The target is a bacterial CoA-binding domain-containing protein.

Target sequence: MQTETSSFIAILGISDNEDRYSYKAYKKLLENGYKNLIGITPKNISLPAIETVKTLAEIKKPIHTLTIYLSHDKLDDLTESIIKLSPKRIIFNPGTENEKLIKKVTSHNIEIIRGCTLVLLSTDQF

Starting binder sequence: LEETIRFLRTQVRDEEERRLLERMIREFREMLRDLDARNARVARGEADEDENEYFDREAVIYLFRTLVLRRLRRLRASR

The predicted pose of the binder on its target:
């Protein structure tokens, strides 16, 4: 079953560089009708139709999907913030799989997808 | 890639499935061009810090094949 378009989607590692996969995911999500987007980046960026915050703790909306676009080695310090966010599911895109984090979130009833957000969207499986 | 696409094209049963498959293929080709461009930047040492790892191109193609077949099965089950 596809994720309802009213769901809140968080993009960890959003970029304003059009050549980055996190940017492409943001555009693809909008094209697929997902309007409730929140991006997380320490950088000062501004993009249409997506709220950006600097930390996961700033997110006040209930997140359905957290899609991760940070290298796996940058996730160690974010484990507790991700658990507190408590999304219904996490998508680990290629190069972002962090086994310590995966083990921890599995014990908290969070669905894990080892996949690719763009391919999930293009095949109607997001 | 082309072998995978050729295989997937043999799997469609009607025009509805063909239209769906061709859309999915078109979108995947665009994504794969971007992947190839990214991997080329990494190979030249021109990638940014947060793009410094190769994506496994063949693994992504296999994922696409798997998800397309699943999507076709779901379409058939819904009719």
């Amino acid at each position: 079953m596809q994720t309802e378009t009213s769901s809140f989607i968080a993009i960890l590692g959003i970029s304003d560089n059009e050549d980055r996969y996190s940017y492409k995911a943001y555009k693809k999500l909008l094209e697929n009708g997902y309007k409730n987007l929140i991006g997380i980046t320490p950088k000062n960026i501004s993009l249409p139709a997506i709220e950006t915050v600097k930390t996961l703790a700033e997110i006040k909306k209930p997140i359905h999907t957290l899609t991760i676009y940070l290298s796996h080695d940058k996730l160690d310090d974010l484990t507790e913030s991700i658990i507190k966010l408590s999304p219904k599911r996490i998508i680990f895109n290629p190069g972002t799989e962090n086994e310590k984090l995966i083990k921890k979130v599995t014990s908290h009833n969070i669905e894990i997808i080892r996949g690719c957000t763009l391919v999930l969207l293009s095949t109607d499986q997001f | 890639l082309e072998e995978t696409i050729r295989f997937l094209r043999t799997q469609v049963r009607d025009e509805e499935e063909r239209r769906l498959l061709e859309r999915m293929i078109r979108e995947f080709r665009e994504m794969l061009r971007d992947l190839d461009a990214r991997n080329a930047r990494v190979a030249r040492g021109e990638a940014d810090e947060d793009e410094n790892e190769y994506f496994d191109r063949e693994a992504v193609i296999y994922l696409f094949r798997t998800l397309v077949l699943r999507r076709l099965r779901r379409l058939r089950a819904s009719r």

Every structure here is modelled, and every verdict on binding is a prediction drawn from a computed interface, not a measurement.

## Round 1: M24L

M24L, in the binder's second helix, underperforms the starting design in silico. Both methionine and leucine rest against the target's Thr123, but the binder's third helix loosens: Phe64 and Leu67 lose Thr123, and Leu63 loses target Cys116. Branched leucine may fit between the helices less easily than flexible methionine. The starting design remains the incumbent, the best so far.

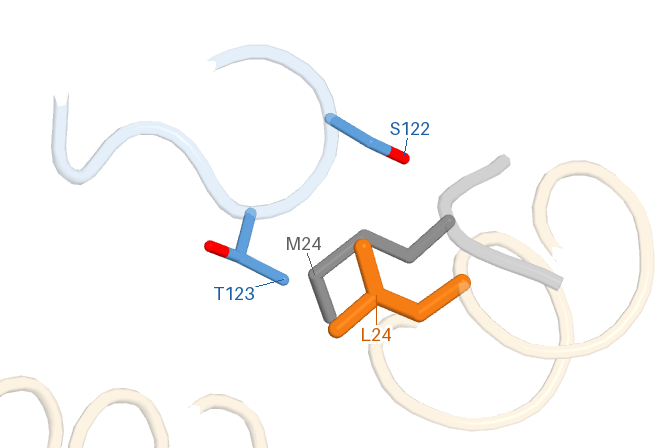
M24L beside target Ser122 and Thr123, with the old side chain in gray, the new one in orange and target residues in blue. These views use one predicted model apiece and draw its polar contacts as dashes; the text follows the consensus of the predictions, so the two can differ.

## Round 2: R23Y

Next door, R23Y also underperforms the incumbent. The binder's Arg23 forms a salt bridge with target Asp124 and a hydrogen bond to the backbone of target Ser122, whereas tyrosine only grazes Ser122. Binder Arg74 picks up a salt bridge to Asp124, but this apparently cannot make up the loss.

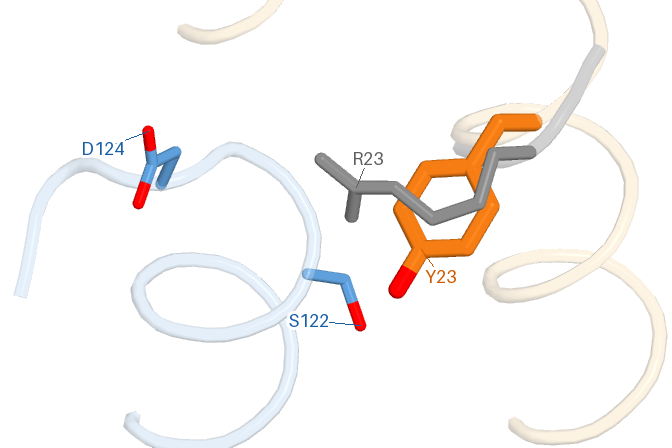
R23Y with target Ser122 and Asp124.

## Round 3: R71Y

With R71Y in the third helix, the design underperforms in silico. Tyrosine lies against target Asp124 and Gln125 but cannot reproduce arginine's salt bridge to Asp124, and binder Arg23 loses its hydrogen bond to target Ser122. Together with the previous round, this suggests that the aspartate is better met by positive charge than by an aromatic ring.

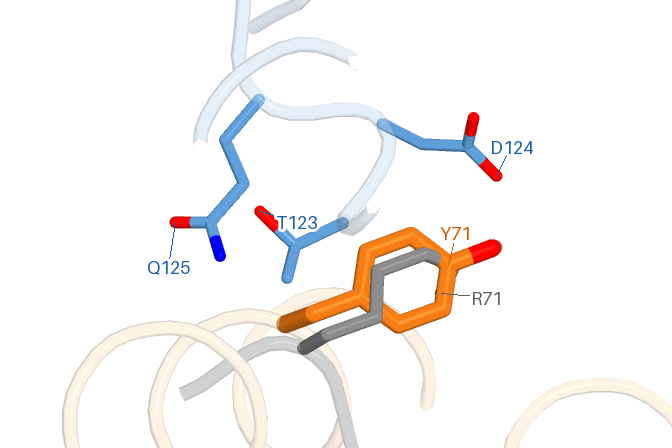
R71Y near target Thr123, Asp124 and Gln125.

## Round 4: F55Y

F55Y, in the loop between the second and third helices, outperforms the incumbent in silico and is carried forward. Either ring sits against target Tyr21 and Pro94, and the added hydroxyl has no evident partner on the target. Elsewhere, binder Glu27 and Glu53 gain hydrogen bonds to target Ser122 and His72, respectively, while binder Leu35 loses its packing against Tyr21. The benefit may be indirect, through a shift in how the loop sits.

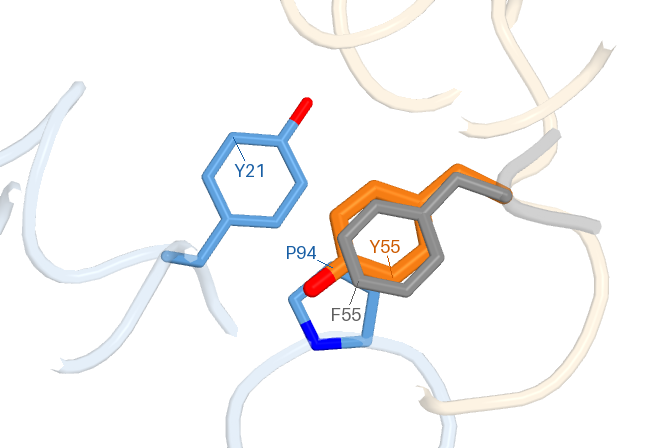
F55Y with target Tyr21 and Pro94.

## Round 5: F28W

The second-helix mutation F28W underperforms the new incumbent by a wide margin. Phenylalanine meets target Val119, but tryptophan finds no lasting contact with the target. Hydrogen bonds from binder Glu27 to target Ser122 and from binder Leu35 to target Tyr21 also disappear. The larger ring probably does not fit and disturbs the seating of the helix.

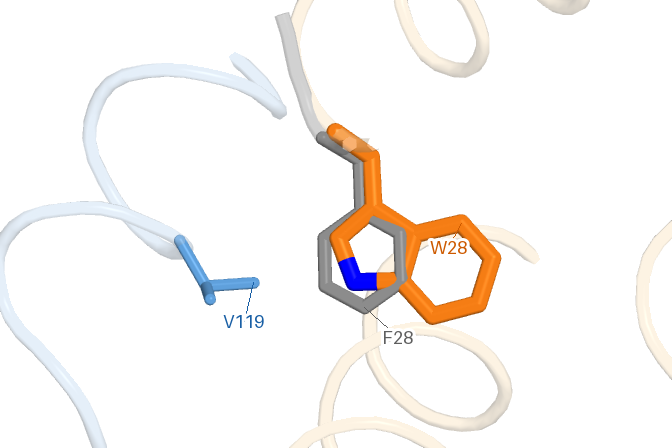
F28W beside target Val119.

## Round 6: L35V

L35V, further along the second helix, strongly outperforms the incumbent in silico and joins F55Y. Leucine here engages target Tyr21 through a backbone hydrogen bond, whereas valine nestles against that residue. Binder Arg38 now hydrogen-bonds to the backbone of target Asp19, and binder Glu53 forms a salt bridge with target Arg20, though the hydrogen bonds gained in round 4 are lost. A shorter side chain plausibly lets this end of the helix settle closer.

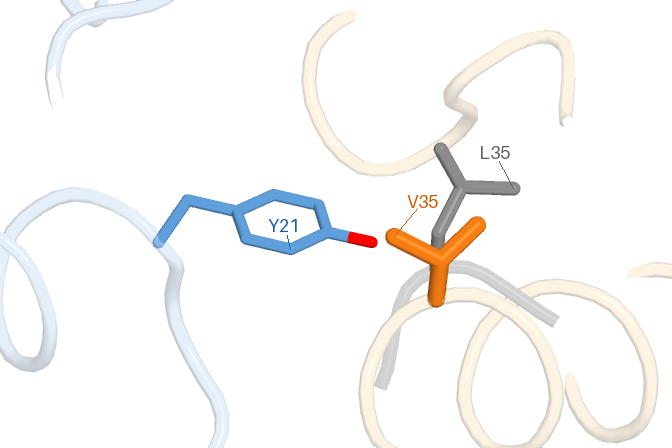
L35V with target Tyr21.

## Round 7: R38A

One helical turn on, R38A outperforms the incumbent and is kept as well. Arginine contacts target Asp19 and Tyr21, but it also holds a positive charge near target Arg20. Alanine retains only the Tyr21 contact. Binder Arg41 takes over the hydrogen bond to Asp19's backbone, and the backbone of binder Glu53 gains one to Tyr21. Relief of crowding or repulsion may explain the gain, although Arg41 now approaches Arg20 itself.

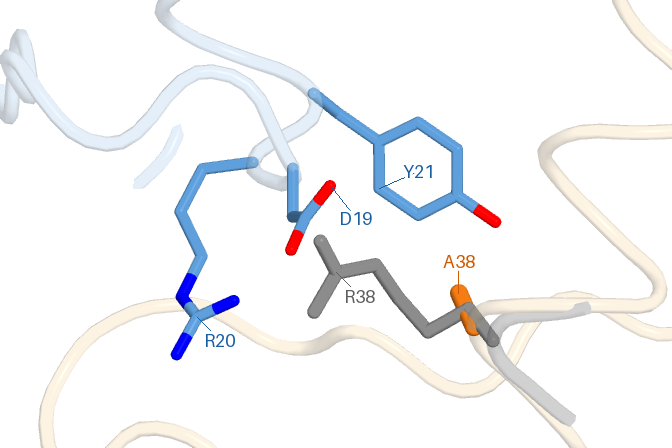
R38A near target Asp19, Arg20 and Tyr21.

## Round 8: E53R

The loop charge reversal E53R underperforms the incumbent, which now carries F55Y, L35V and R38A. The backbone hydrogen bond to target Tyr21 survives, but the salt bridge with target Arg20 becomes a meeting of like charges, the likely source of the penalty. Binder Glu51 also loses its contact with Arg20 and a hydrogen bond to target Ser22.

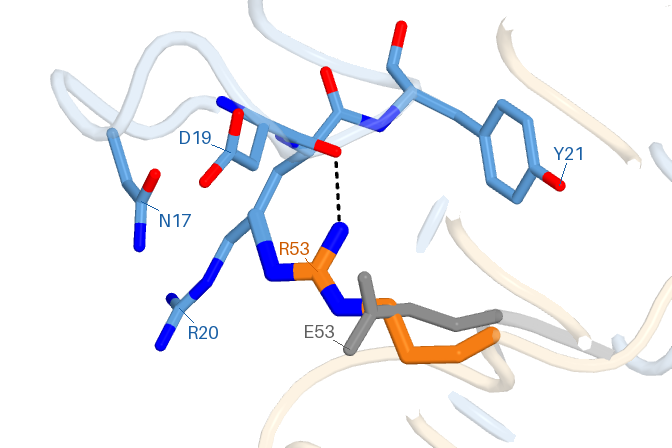
E53R with target Asn17, Asp19, Arg20 and Tyr21.

## Round 9: N52L

In the same loop, N52L underperforms in silico. Asparagine hydrogen-bonds to the backbone of target Pro94, and its own backbone bonds to target Ser71. Leucine, similar in size but nonpolar, lies along target Pro94, Gly95 and Thr96 with neither bond. Binder Asp48 also loses its salt bridge to target Arg20, and binder Asp50 a backbone bond to Ser71, suggesting that asparagine helps organize the loop.

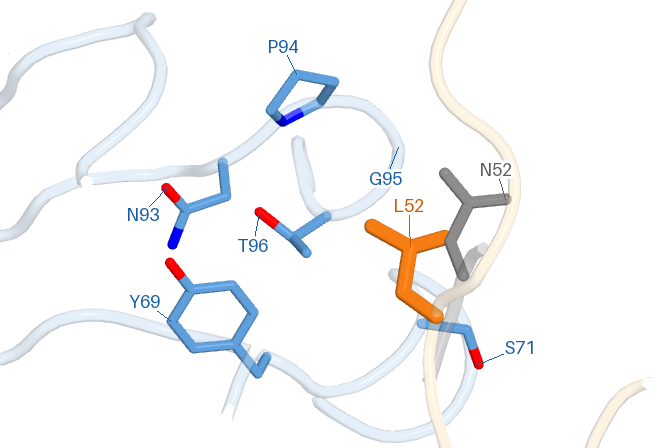
N52L among target residues including Ser71, Pro94, Gly95 and Thr96.

## Round 10: E49D

E49D performs on a par with the incumbent and is not adopted. Glutamate at this loop position only brushes target Lys74, and aspartate is similarly peripheral to Lys74 and target Ser71. Shortening an edge residue while keeping its charge seems to matter little, even though binder Glu53 loses its backbone bond to target Tyr21.

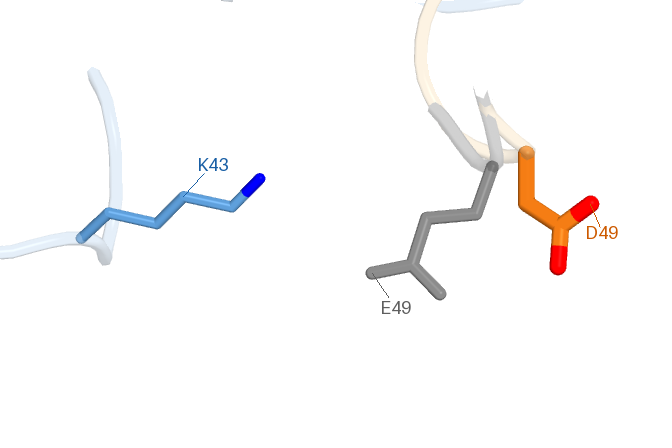
E49D shown with target Lys43.

## Round 11: V68E

V68E, in the third helix, underperforms heavily in silico. Both side chains only skim target Thr123, and glutamate skims target Gln125 too, so direct contacts explain little. However, binder Phe64 loses target Val119, binder Arg70 loses Gln125, and binder Arg23 loses its bond to target Ser122. A charge beside this nonpolar patch may upset how the binder's helices fit together.

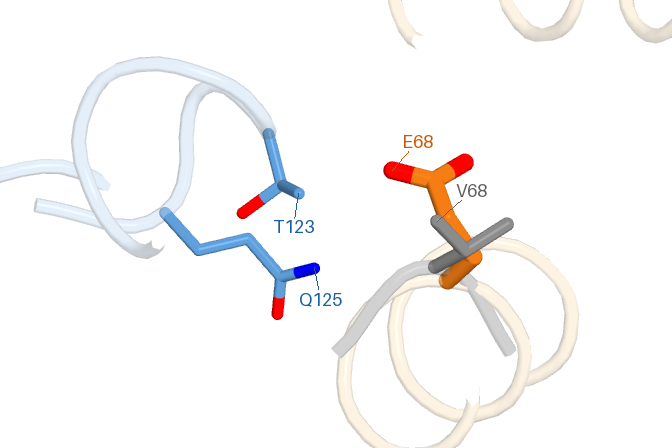
V68E near target Thr123 and Gln125.

## Round 12: L63Q

The third-helix mutation L63Q roughly matches the incumbent, so leucine stays. Glutamine covers the same target residues, Gly115, Cys116 and Val119, and adds a hydrogen bond to the Cys116 backbone. Taking a polar group out of water has a cost, which the new bond may simply repay.

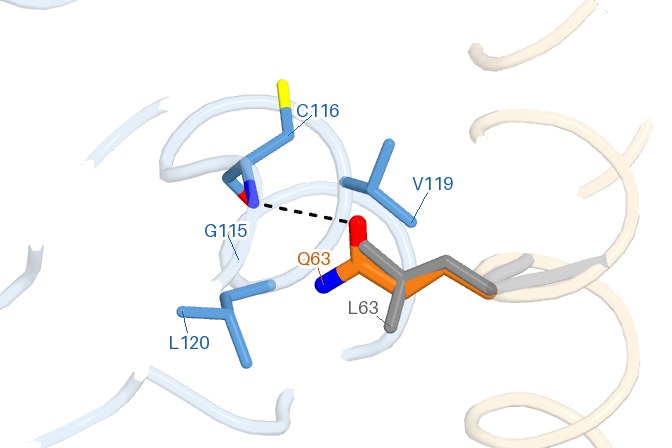
L63Q with target Gly115, Cys116, Val119 and Leu120.

## Round 13: V35L

Restoring the original leucine with V35L makes the design underperform by a large margin. Packing against target Tyr21 again gives way to a backbone hydrogen bond. Binder Ala38 also loses Tyr21, and the binder's loop gives up contacts with target Arg20 and Ser71. This mirrors round 6: the predictions prefer valine whether binder position 38 holds arginine or alanine.

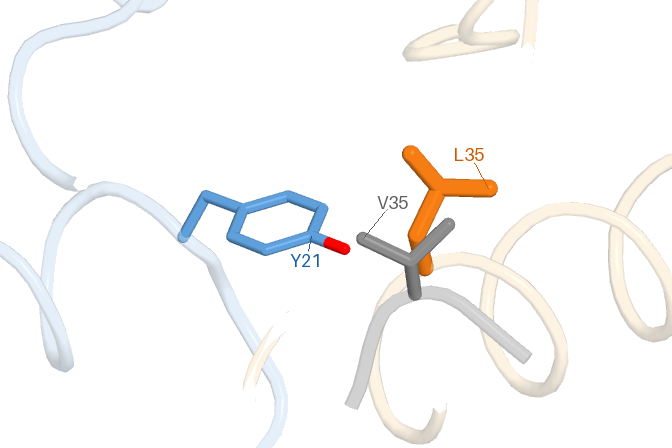
V35L beside target Tyr21.

## Round 14: M31I

M31I, in the second helix, comes out level with the incumbent in silico and is set aside. Isoleucine touches target Leu118 and Val119 just as methionine does, and binder Phe28 regains contact with Val119. This hydrophobic patch appears to accept either shape.

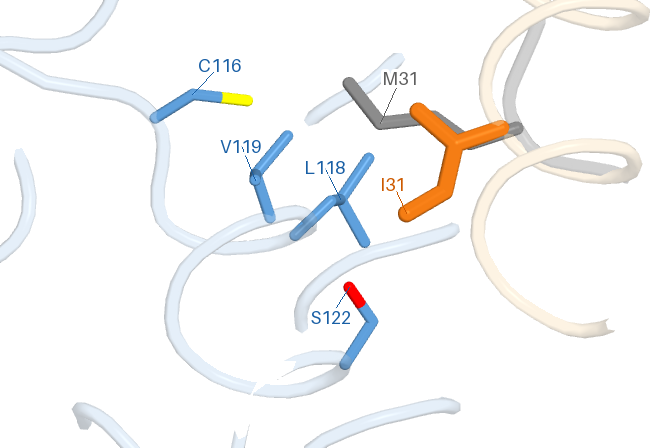
M31I with target Cys116, Leu118, Val119 and Ser122.

## Round 15: F64P

F64P greatly underperforms the incumbent. Phenylalanine spans target Val119 and Thr123, while proline reaches only Val119, and neighbouring binder Leu63 loses target Gly115 and Cys116. Proline also lacks the backbone amide hydrogen that a helix uses for its internal bonds. Loss of the aromatic ring and distortion of the third helix could both contribute, and this mutation cannot separate them.

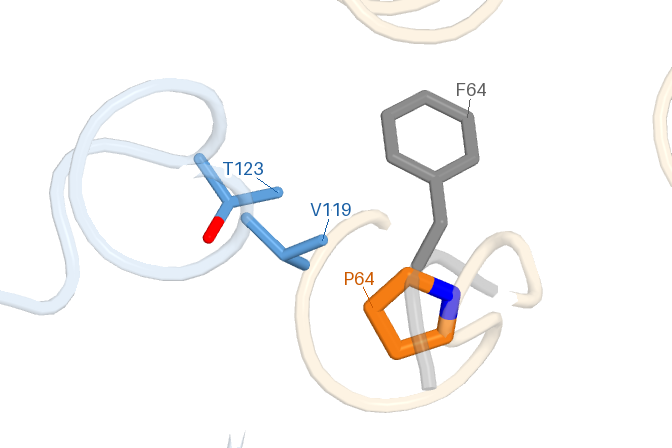
F64P near target Val119 and Thr123.

## Round 16: R41E

Reversing a second-helix charge with R41E yields a design that underperforms in silico. Arginine's closeness to target Arg20 looks unfavorable, but it also rests against target Asp19 and hydrogen-bonds to that residue's backbone. Glutamate gives up those contacts and puts a negative charge beside Asp19, which seems to outweigh any relief near Arg20.

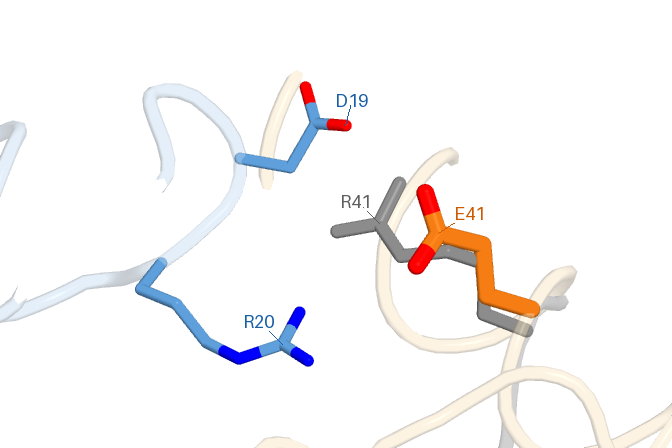
R41E with target Asp19 and Arg20.

## Round 17: R74Q

Late in the third helix, R74Q neither outperforms nor underperforms appreciably, and the incumbent stands. Arginine contacts target Met1 and Asp124, bonding to the latter's backbone, while glutamine hydrogen-bonds to target Gln125 instead. One polar contact appears to substitute for another.

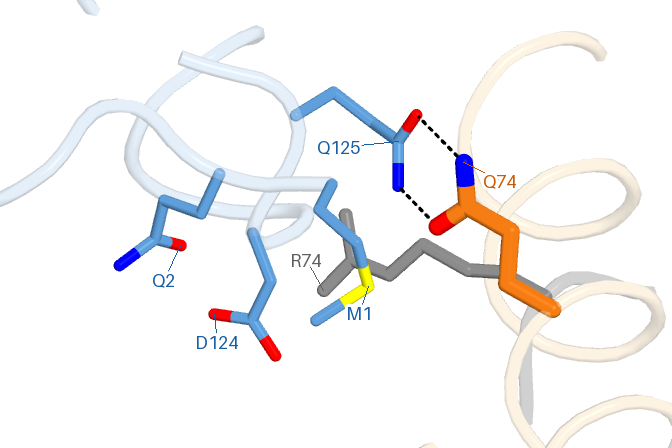
R74Q among target Met1, Gln2, Asp124 and Gln125.

## Round 18: R71K

R71K runs about even with the incumbent in silico and is not taken up. Lysine loses arginine's contact with target Thr123 but preserves the salt bridge to target Asp124. Set beside the tyrosine of round 3, this suggests that charge matters more here than exact shape.

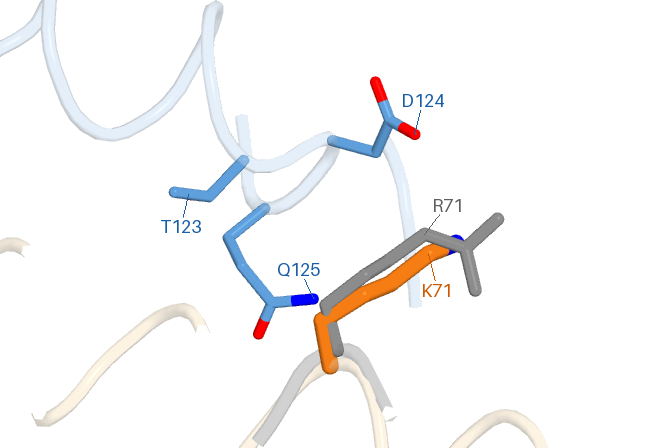
R71K with target Thr123, Asp124 and Gln125.

## What the predictions favor

The best design overall carries L35V, R38A and F55Y. It far outperforms the starting design in silico, and its interface is predicted with confidence.

Final binder sequence: LEETIRFLRTQVRDEEERRLLERMIREFREMLRDVDAANARVARGEADEDENEYYDREAVIYLFRTLVLRRLRRLRASR

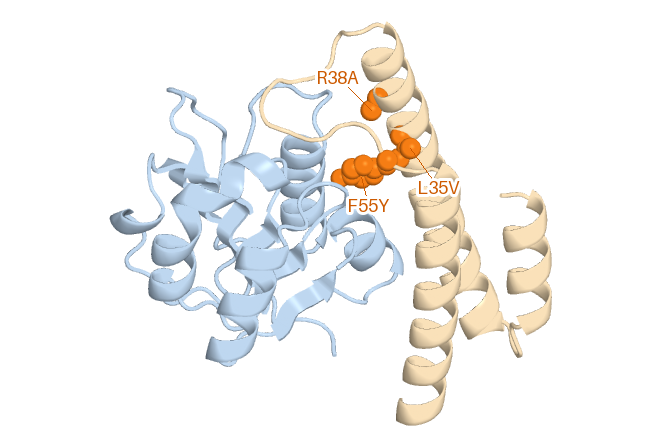
The final complex, with the target in pale blue, the binder in pale orange and the side chains changed by L35V, R38A and F55Y as orange spheres.

Around the target's Tyr21, the predictions favor compact nonpolar side chains on the binder, valine at 35 above all and alanine at 38, along with tyrosine at 55. Nearby, they favor an acidic residue at binder position 53 for target Arg20, arginine over glutamate at 41 for target Asp19, and a hydrogen-bonding asparagine at 52 for target Ser71 and Pro94.

The target's stretch from Gly115 to Thr123 is met by a largely hydrophobic binder face of Met24, Met31, Leu63, Phe64 and Leu67, with isoleucine tolerated at 31 and glutamine at 63. Just beyond it, target Asp124 is best served in the models by positive partners: arginine at binder position 23 and arginine or lysine at 71. Position 74 can do without its charge.

The largest predicted penalties come from extra bulk at binder positions 28 and 35, proline at 64 and glutamate at 68. The predictions also argue against leucine at 24 or 52, and against giving up the salt bridges made by positions 23, 53 and 71.